Interviewer: The target is a Clostridium heme oxygenase (biliverdin-producing), and the binder is a 63-residue miniprotein.

Target: MSKEKLMLNIRENTKDLHAMAESTGFIKRLFAEKASKDSYAEYLFNLYFIYKTIEEEMDKNKDNEVIKPFIYEELKRGKAIEKDLELLLDEKMKEIIPLKSTEVFVNRLKEVSKGQPELLVAHAYTRYLADLFGGRQMFSLMENYYKVDREALNYHVFEGIKDIRSFVGVYHNKLNEINLPEELQDKFLNEVNLTYLFNVSVSEEMEFKLNKSEK

Starting design: MKEFLEFLLKYVENNPNPDTPEQMKQLLRILYPARKESGGADGEEYKLFKEIFEKLEEEIKKR

Computed backbone of the complex, before any changes:
Amino acid sequence: MSKEKLMLNIRENTKDLHAMAESTGFIKRLFAEKASKDSYAEYLFNLYFIYKTIEEEMDKNKDNEVIKPFIYEELKRGKAIEKDLELLLDEKMKEIIPLKSTEVFVNRLKEVSKGQPELLVAHAYTRYLADLFGGRQMFSLMENYYKVDREALNYHVFEGIKDIRSFVGVYHNKLNEINLPEELQDKFLNEVNLTYLFNVSVSEEMEFKLNKSEK
Amino acid sequence: MKEFLEFLLKYVENNPNPDTPEQMKQLLRILYPARKESGGADGEEYKLFKEIFEKLEEEIKKR
Repeated sequence: MSKEKLMLNIRENTKDLHAMAESTGFIKRLFAEKASKDSYAEYLFNLYFIYKTIEEEMDKNKDNEVIKPFIYEELKRGKAIEKDLELLLDEKMKEIIPLKSTEVFVNRLKEVSKGQPELLVAHAYTRYLADLFGGRQMFSLMENYYKVDREALNYHVFEGIKDIRSFVGVYHNKLNEINLPEELQDKFLNEVNLTYLFNVSVSEEMEFKLNKSEK
Repeated sequence: MKEFLEFLLKYVENNPNPDTPEQMKQLLRILYPARKESGGADGEEYKLFKEIFEKLEEEIKKR
């Protein structure tokens, strides 16, 4: 498969996934201004395990020629989220545990890392591009509507990136030039679909949990 | 959730990737009980779950 054909297939597969993700689950609740600081904190707690695992497993594979171009310290969210959670998680939330779909997602990331670590890039780029494109809108929503202190919004801020637009251009270019072994190209497309399904499943499980507690 | 289930059904029907059905089945085995406990699901949602499970089982058997 040519690099142009791979990226075209990614675009075709993800347009419907992206639209679906914004129309369902906790993400829909958040954008509809029907969430809360506590629900945001719990959702962010689940994202912490996802980012931490992506970042740790990517680092373990830093010498892999496919993965190496996608490792950026300034993209990493794990420590930013830790700072946010220190401020957002109160005494009553200290006993929360990750959602079951979060555990499944983390297990898949570790499985990929051991077997076909190049597929980690599918998970990493999907999260980071969403963060880079949506970070300012999310920061504004959380600060202005949900009244979250900006000191607890580090997840949405990329302090190490001066020019977000320019960085996105560089990152997209590396994605266009990804040199996957031929036998992994279809698996990579599938892993892009899987990462969306995992992310939406966490969002949906969070939504169901909130619906149950509101009864 | 109907939007997610409708997408999944379309995805399964059009994407016969052998590595996906087990992962999708695992996720749906979490989401179905959680959706049931949350309340508000209707017959259409349960029908979609059933259809997706049946198609996933069919795809898994091809292995």

How does the binder sit?

Designer: Every structure and binding outcome here is computed, not measured. Binder helix 1 lays F4, F7 and L8 around target L197, while Y11 and the loop residue T20 hydrogen-bond to target N190. Helix 2 runs from target L194 toward F208, and its E37 forms a salt bridge with target K212.

Interviewer: What happens with M1F+L31N?

Designer: Binder M1 touches target E204 and F208, with a backbone hydrogen bond to T24. Binder L31 rests against target S201, E205 and F208. The variant comes out far behind the start in the prediction. F1 keeps only F208, while N31 touches that ring and hydrogen-bonds to S201. The new bond may not repay the lost nonpolar contact, though either substitution could be responsible.

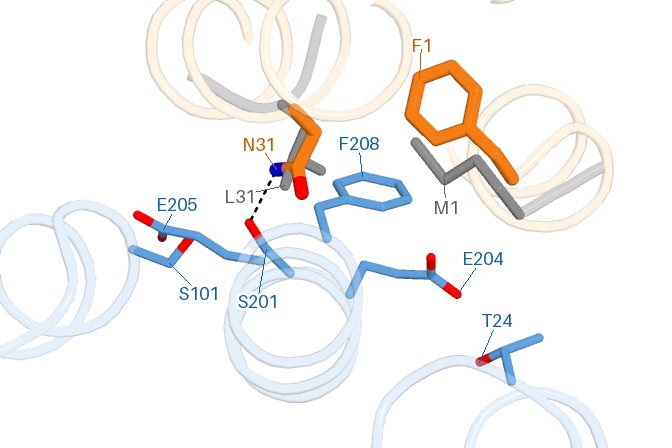
Binder M1F+L31N near target T24, S201, E204, E205 and F208, with old side chains gray, new ones orange and target residues blue. Here and below, any dashes link polar atoms that lie close in one sampled model; the description keeps to bonds found in a majority of the models.

Interviewer: And F7Y+L31Q?

Designer: Binder F7 lies against target L17, M20 and L197, and L31 sits by S201, E205 and F208. This pair is predicted to be severely damaging. No reliable placement emerges, so there are no new contacts to read. Both substitutions add polar groups where nonpolar side chains meet the target, which may be the cost.

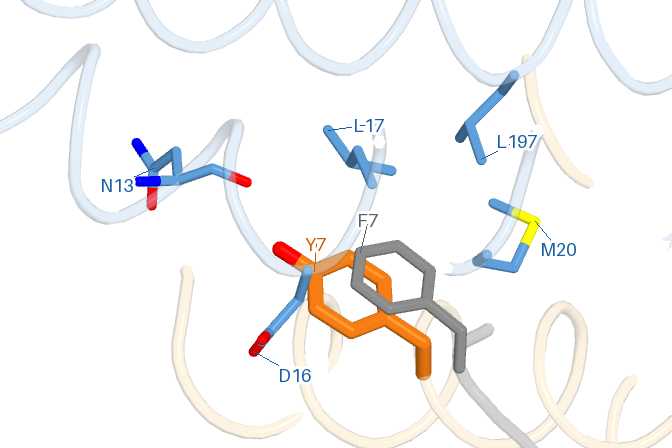
Binder F7Y overlaid on the earlier pose, near target L17, M20 and L197.

Interviewer: What about E3K+L27R?

Designer: Binder E3 only grazes target M20, S23 and T24, whereas L27 nestles among V104, L197, F198 and S201. The variant is far less likely to bind, by the model, and its position is uncertain. I suspect the arginine, since burying a charge among oily side chains is costly, but the pair doesn't isolate it.

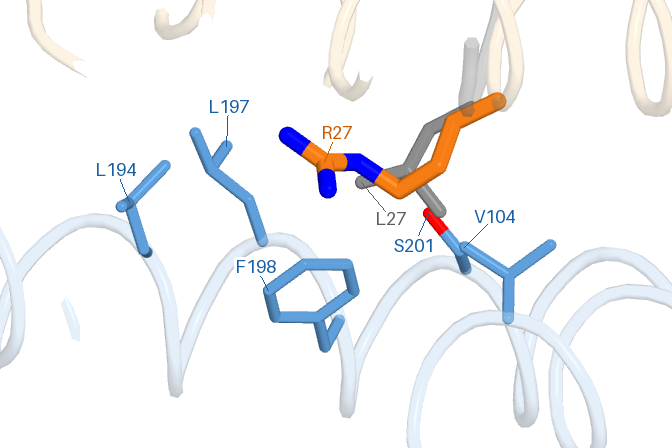
Binder L27R beside target V104, L194, L197, F198 and S201.

Interviewer: How does F4R+Y11R fare?

Designer: Binder F4 covers target M20, L197 and V200, and Y11 hydrogen-bonds to target N190 and N193. Replacing both is expected to hurt badly. The model cannot settle on a bound arrangement. Flexible, charged arginines are probably poor stand-ins for these rings, particularly against the hydrophobic patch under F4.

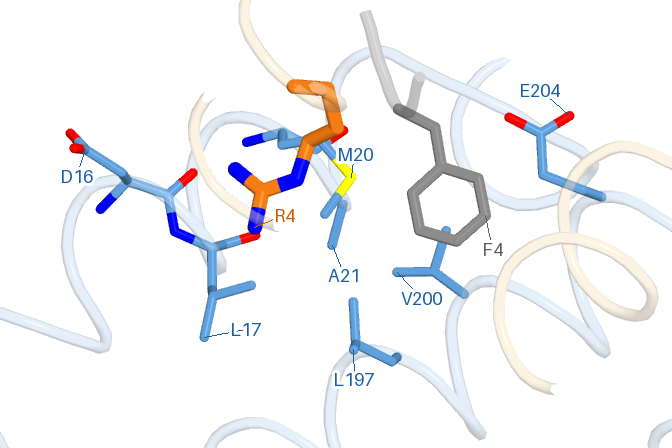
Binder F4R superimposed on the earlier pose, near target M20, L197 and V200.

Interviewer: What does L8I do?

Designer: Binder L8 touches target L197. Isoleucine comes out ahead in the prediction, and this variant becomes the running best. I8 still meets L197. Elsewhere, binder E3 gains contact with target M20 and a hydrogen bond to S23, and binder F4 reaches S201, while binder Q23 leaves F198. Branching nearer the backbone may reseat helix 1 while keeping the position hydrophobic.

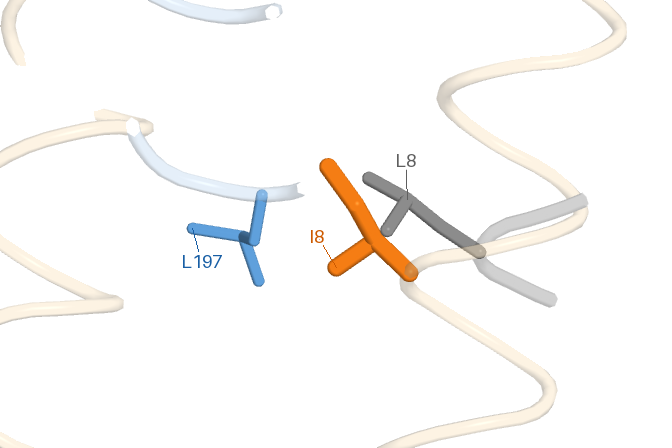
Binder L8I next to target L197.

Interviewer: With I8 in place, what about Q26R?

Designer: Binder Q26 just brushes target V104. The substitution is computed to be unfavorable. Arginine makes no more of V104, and helix 1 loses contacts with target M20, N190 and N193. The charge finds no partner, but the local contacts don't explain those distant losses.

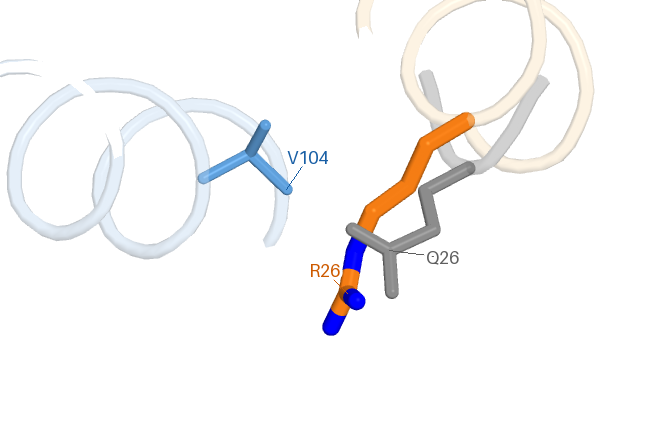
Binder Q26R beside target V104.

Interviewer: And T20A+A41L?

Designer: In the running best, binder T20 touches target R108, and A41 has no lasting contact. Together the substitutions are predicted to be advantageous, so both carry forward. Neither new side chain holds a steady contact. Binder Y11 gains target L197 and binder N15 gains N190, while M1 and E3 lose their hydrogen bonds to the target. The benefit may be indirect, through the binder's shape, and neither substitution can take sole credit.

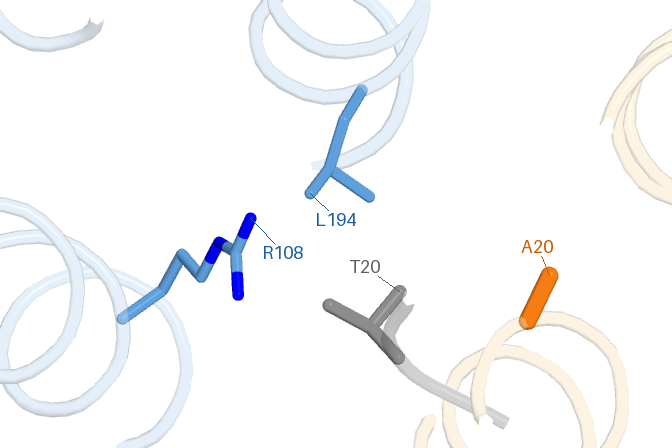
Binder T20A near target R108 and L194.

Interviewer: What is the effect of S38A?

Designer: Binder S38 touches target F208, and its backbone hydrogen-bonds to K215. Alanine is predicted to be tolerated, about level with the running best, which keeps its serine. A38 retains F208 without the K215 bond, suggesting that neither that bond nor the hydroxyl matters much.

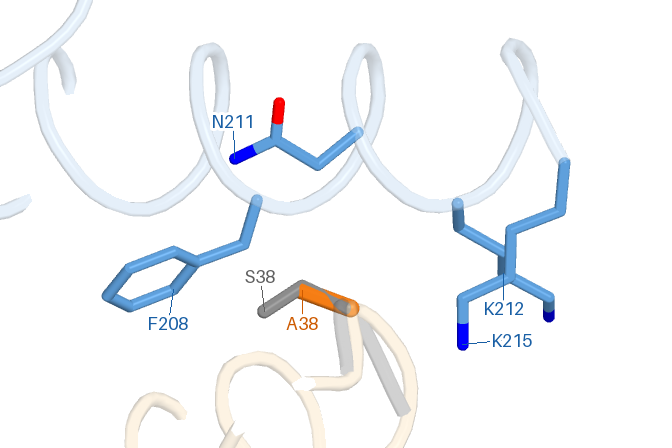
Binder S38A near target F208, K212 and K215.

Interviewer: Suppose the two are R35S+S38A?

Designer: Binder R35 leans on target F208, as S38 does. This combination comes out behind in the prediction. Both new residues still touch F208, and the K215 bond again disappears. Since S38A alone changes little, R35S is the likely cause. Arginine may offer shape or charge that contact with the ring alone doesn't supply.

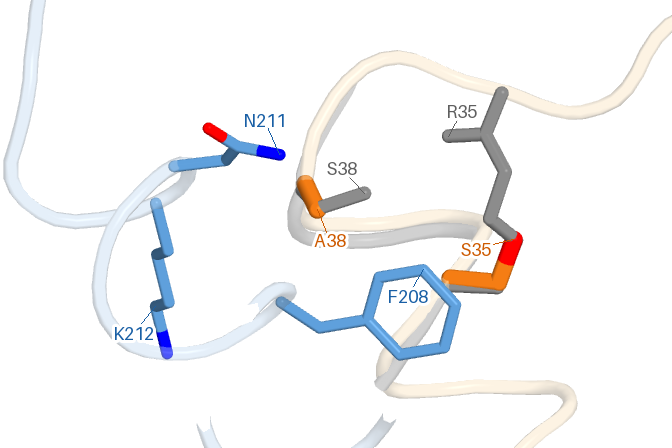
Binder R35S+S38A beside target F208, N211 and K212.

Interviewer: How about N15G+R35M?

Designer: Binder N15 hydrogen-bonds to target N190, and R35 lies against F208. The variant is computed to be strongly unfavorable. M35 keeps F208, but G15 has no stable target contact. Glycine removes a polar link and may loosen the loop, though losing the arginine could also contribute.

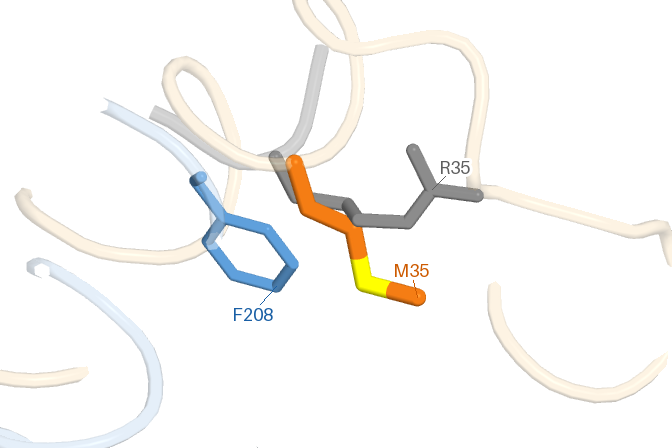
Binder R35M against target F208.

Interviewer: And R35F+E37D?

Designer: These replace the binder arginine on target F208 and the glutamate paired with target K212. By the model, the variant is much less likely to bind. It adopts a different pose, with F35 against target E205 and F208, and D37 only skimming K100. Aspartate may be too short to hold the salt bridge, but this is also another variant without R35.

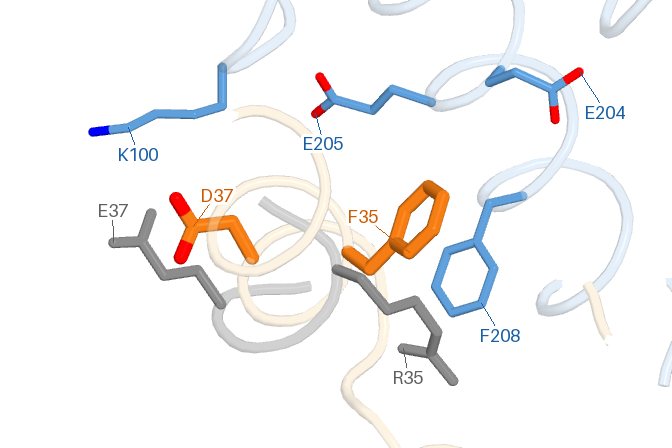
Binder R35F+E37D near target K100, E205 and F208, with the old binder laid onto the new pose.

Interviewer: What do you see for F4Y+S38Y?

Designer: Binder F4 now meets target M20, L197, V200 and S201, and S38 sits by F208 and K215. The tyrosines together are predicted to be highly damaging. Y4 hydrogen-bonds to the target's L197 backbone but loses S201, as does binder L27. Y38 adds target K209 and K212. New contacts don't guarantee a better fit: a buried hydroxyl at 4 or extra bulk at 38 could outweigh them.

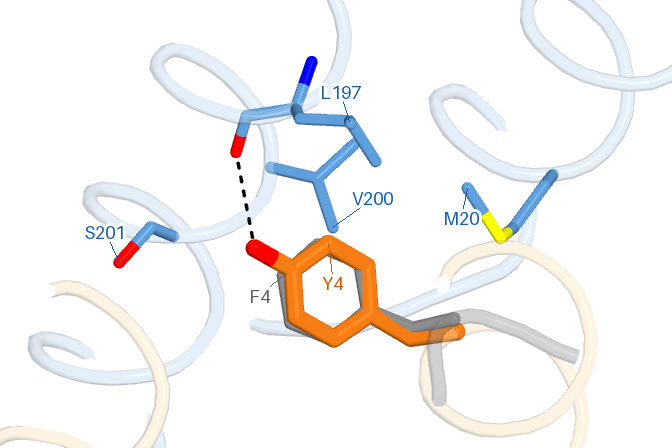
Binder F4Y among target M20, L197, V200 and S201.

Interviewer: What about L27F?

Designer: Binder L27 currently touches target F198 and S201. Phenylalanine comes out about even in the prediction, so leucine stays. F27 also reaches target L194 and L197, but binder Y11 loses those same residues. The site seems to accept a larger hydrophobe, with contacts simply traded between binder residues.

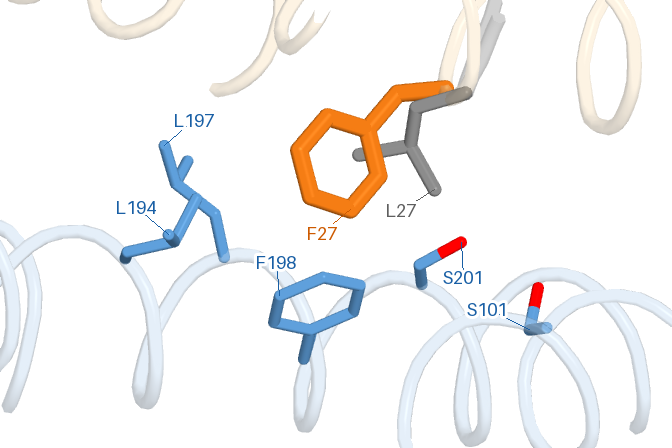
Binder L27F beside target L194, L197, F198 and S201.

Interviewer: And L31F?

Designer: In the running best, binder L31 lies against target S201 and E205. This substitution is expected to hurt. The ring meets E204 and F208 instead, and binder L27 loses target S201. Given the earlier variants with asparagine and glutamine here, leucine's size and nonpolar character may both matter, although only phenylalanine appears alone.

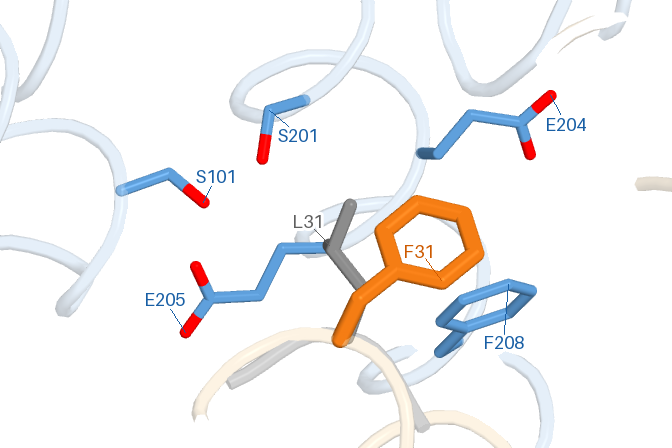
Binder L31F near target S201, E204, E205 and F208.

Interviewer: How does Q23D+M24L fare?

Designer: Binder Q23 touches target L194, and binder M24 touches L197. The pair is computed to be favorable and becomes the running best. L24 takes over L194, while D23 meets F198 and sits near the like charge of target E111. Binder M1 and E3 regain their hydrogen bonds to target T24 and S23. Leucine may fit well enough to offset the repulsion, or aspartate may stabilize the start of helix 2; the two aren't separated.

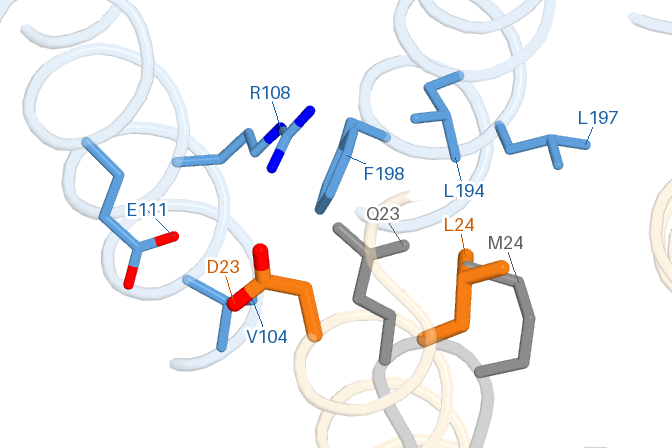
Binder Q23D+M24L near target E111, L194, L197 and F198.

Interviewer: Which design is best overall?

Designer: The one carrying L8I+T20A+Q23D+M24L+A41L. It comes out far ahead of the start in the prediction, with a confidently modelled interface.

Final design: MKEFLEFILKYVENNPNPDAPEDLKQLLRILYPARKESGGLDGEEYKLFKEIFEKLEEEIKKR

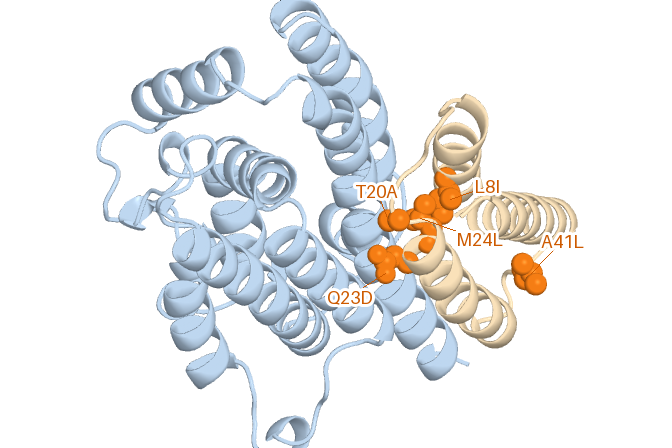
The whole final complex, target pale blue and binder pale orange, with side chains that differ from the start as orange spheres.

Interviewer: So what does this target want from a binder?

Designer: The predictions favor nonpolar cover for target M20, L194, L197, F198 and V200. On the binder, that means phenylalanines at 4 and 7, isoleucine at 8, leucine at 24, and leucine or phenylalanine at 27. Leucine at 31 suits the stretch from target S201 to F208.

Around that core, they favor keeping binder Y11 and N15 near target N190, R35 on F208, and E37 paired with K212. Binder position 38 accepts serine or alanine. Avoid polar or charged replacements at binder positions 4, 7, 27 and 31, phenylalanine at 31, and arginine at 26. Many of these preferences come from paired substitutions, so they are less certain residue by residue. Overall, the predicted gains come from modest changes that leave the hydrophobic core's character intact.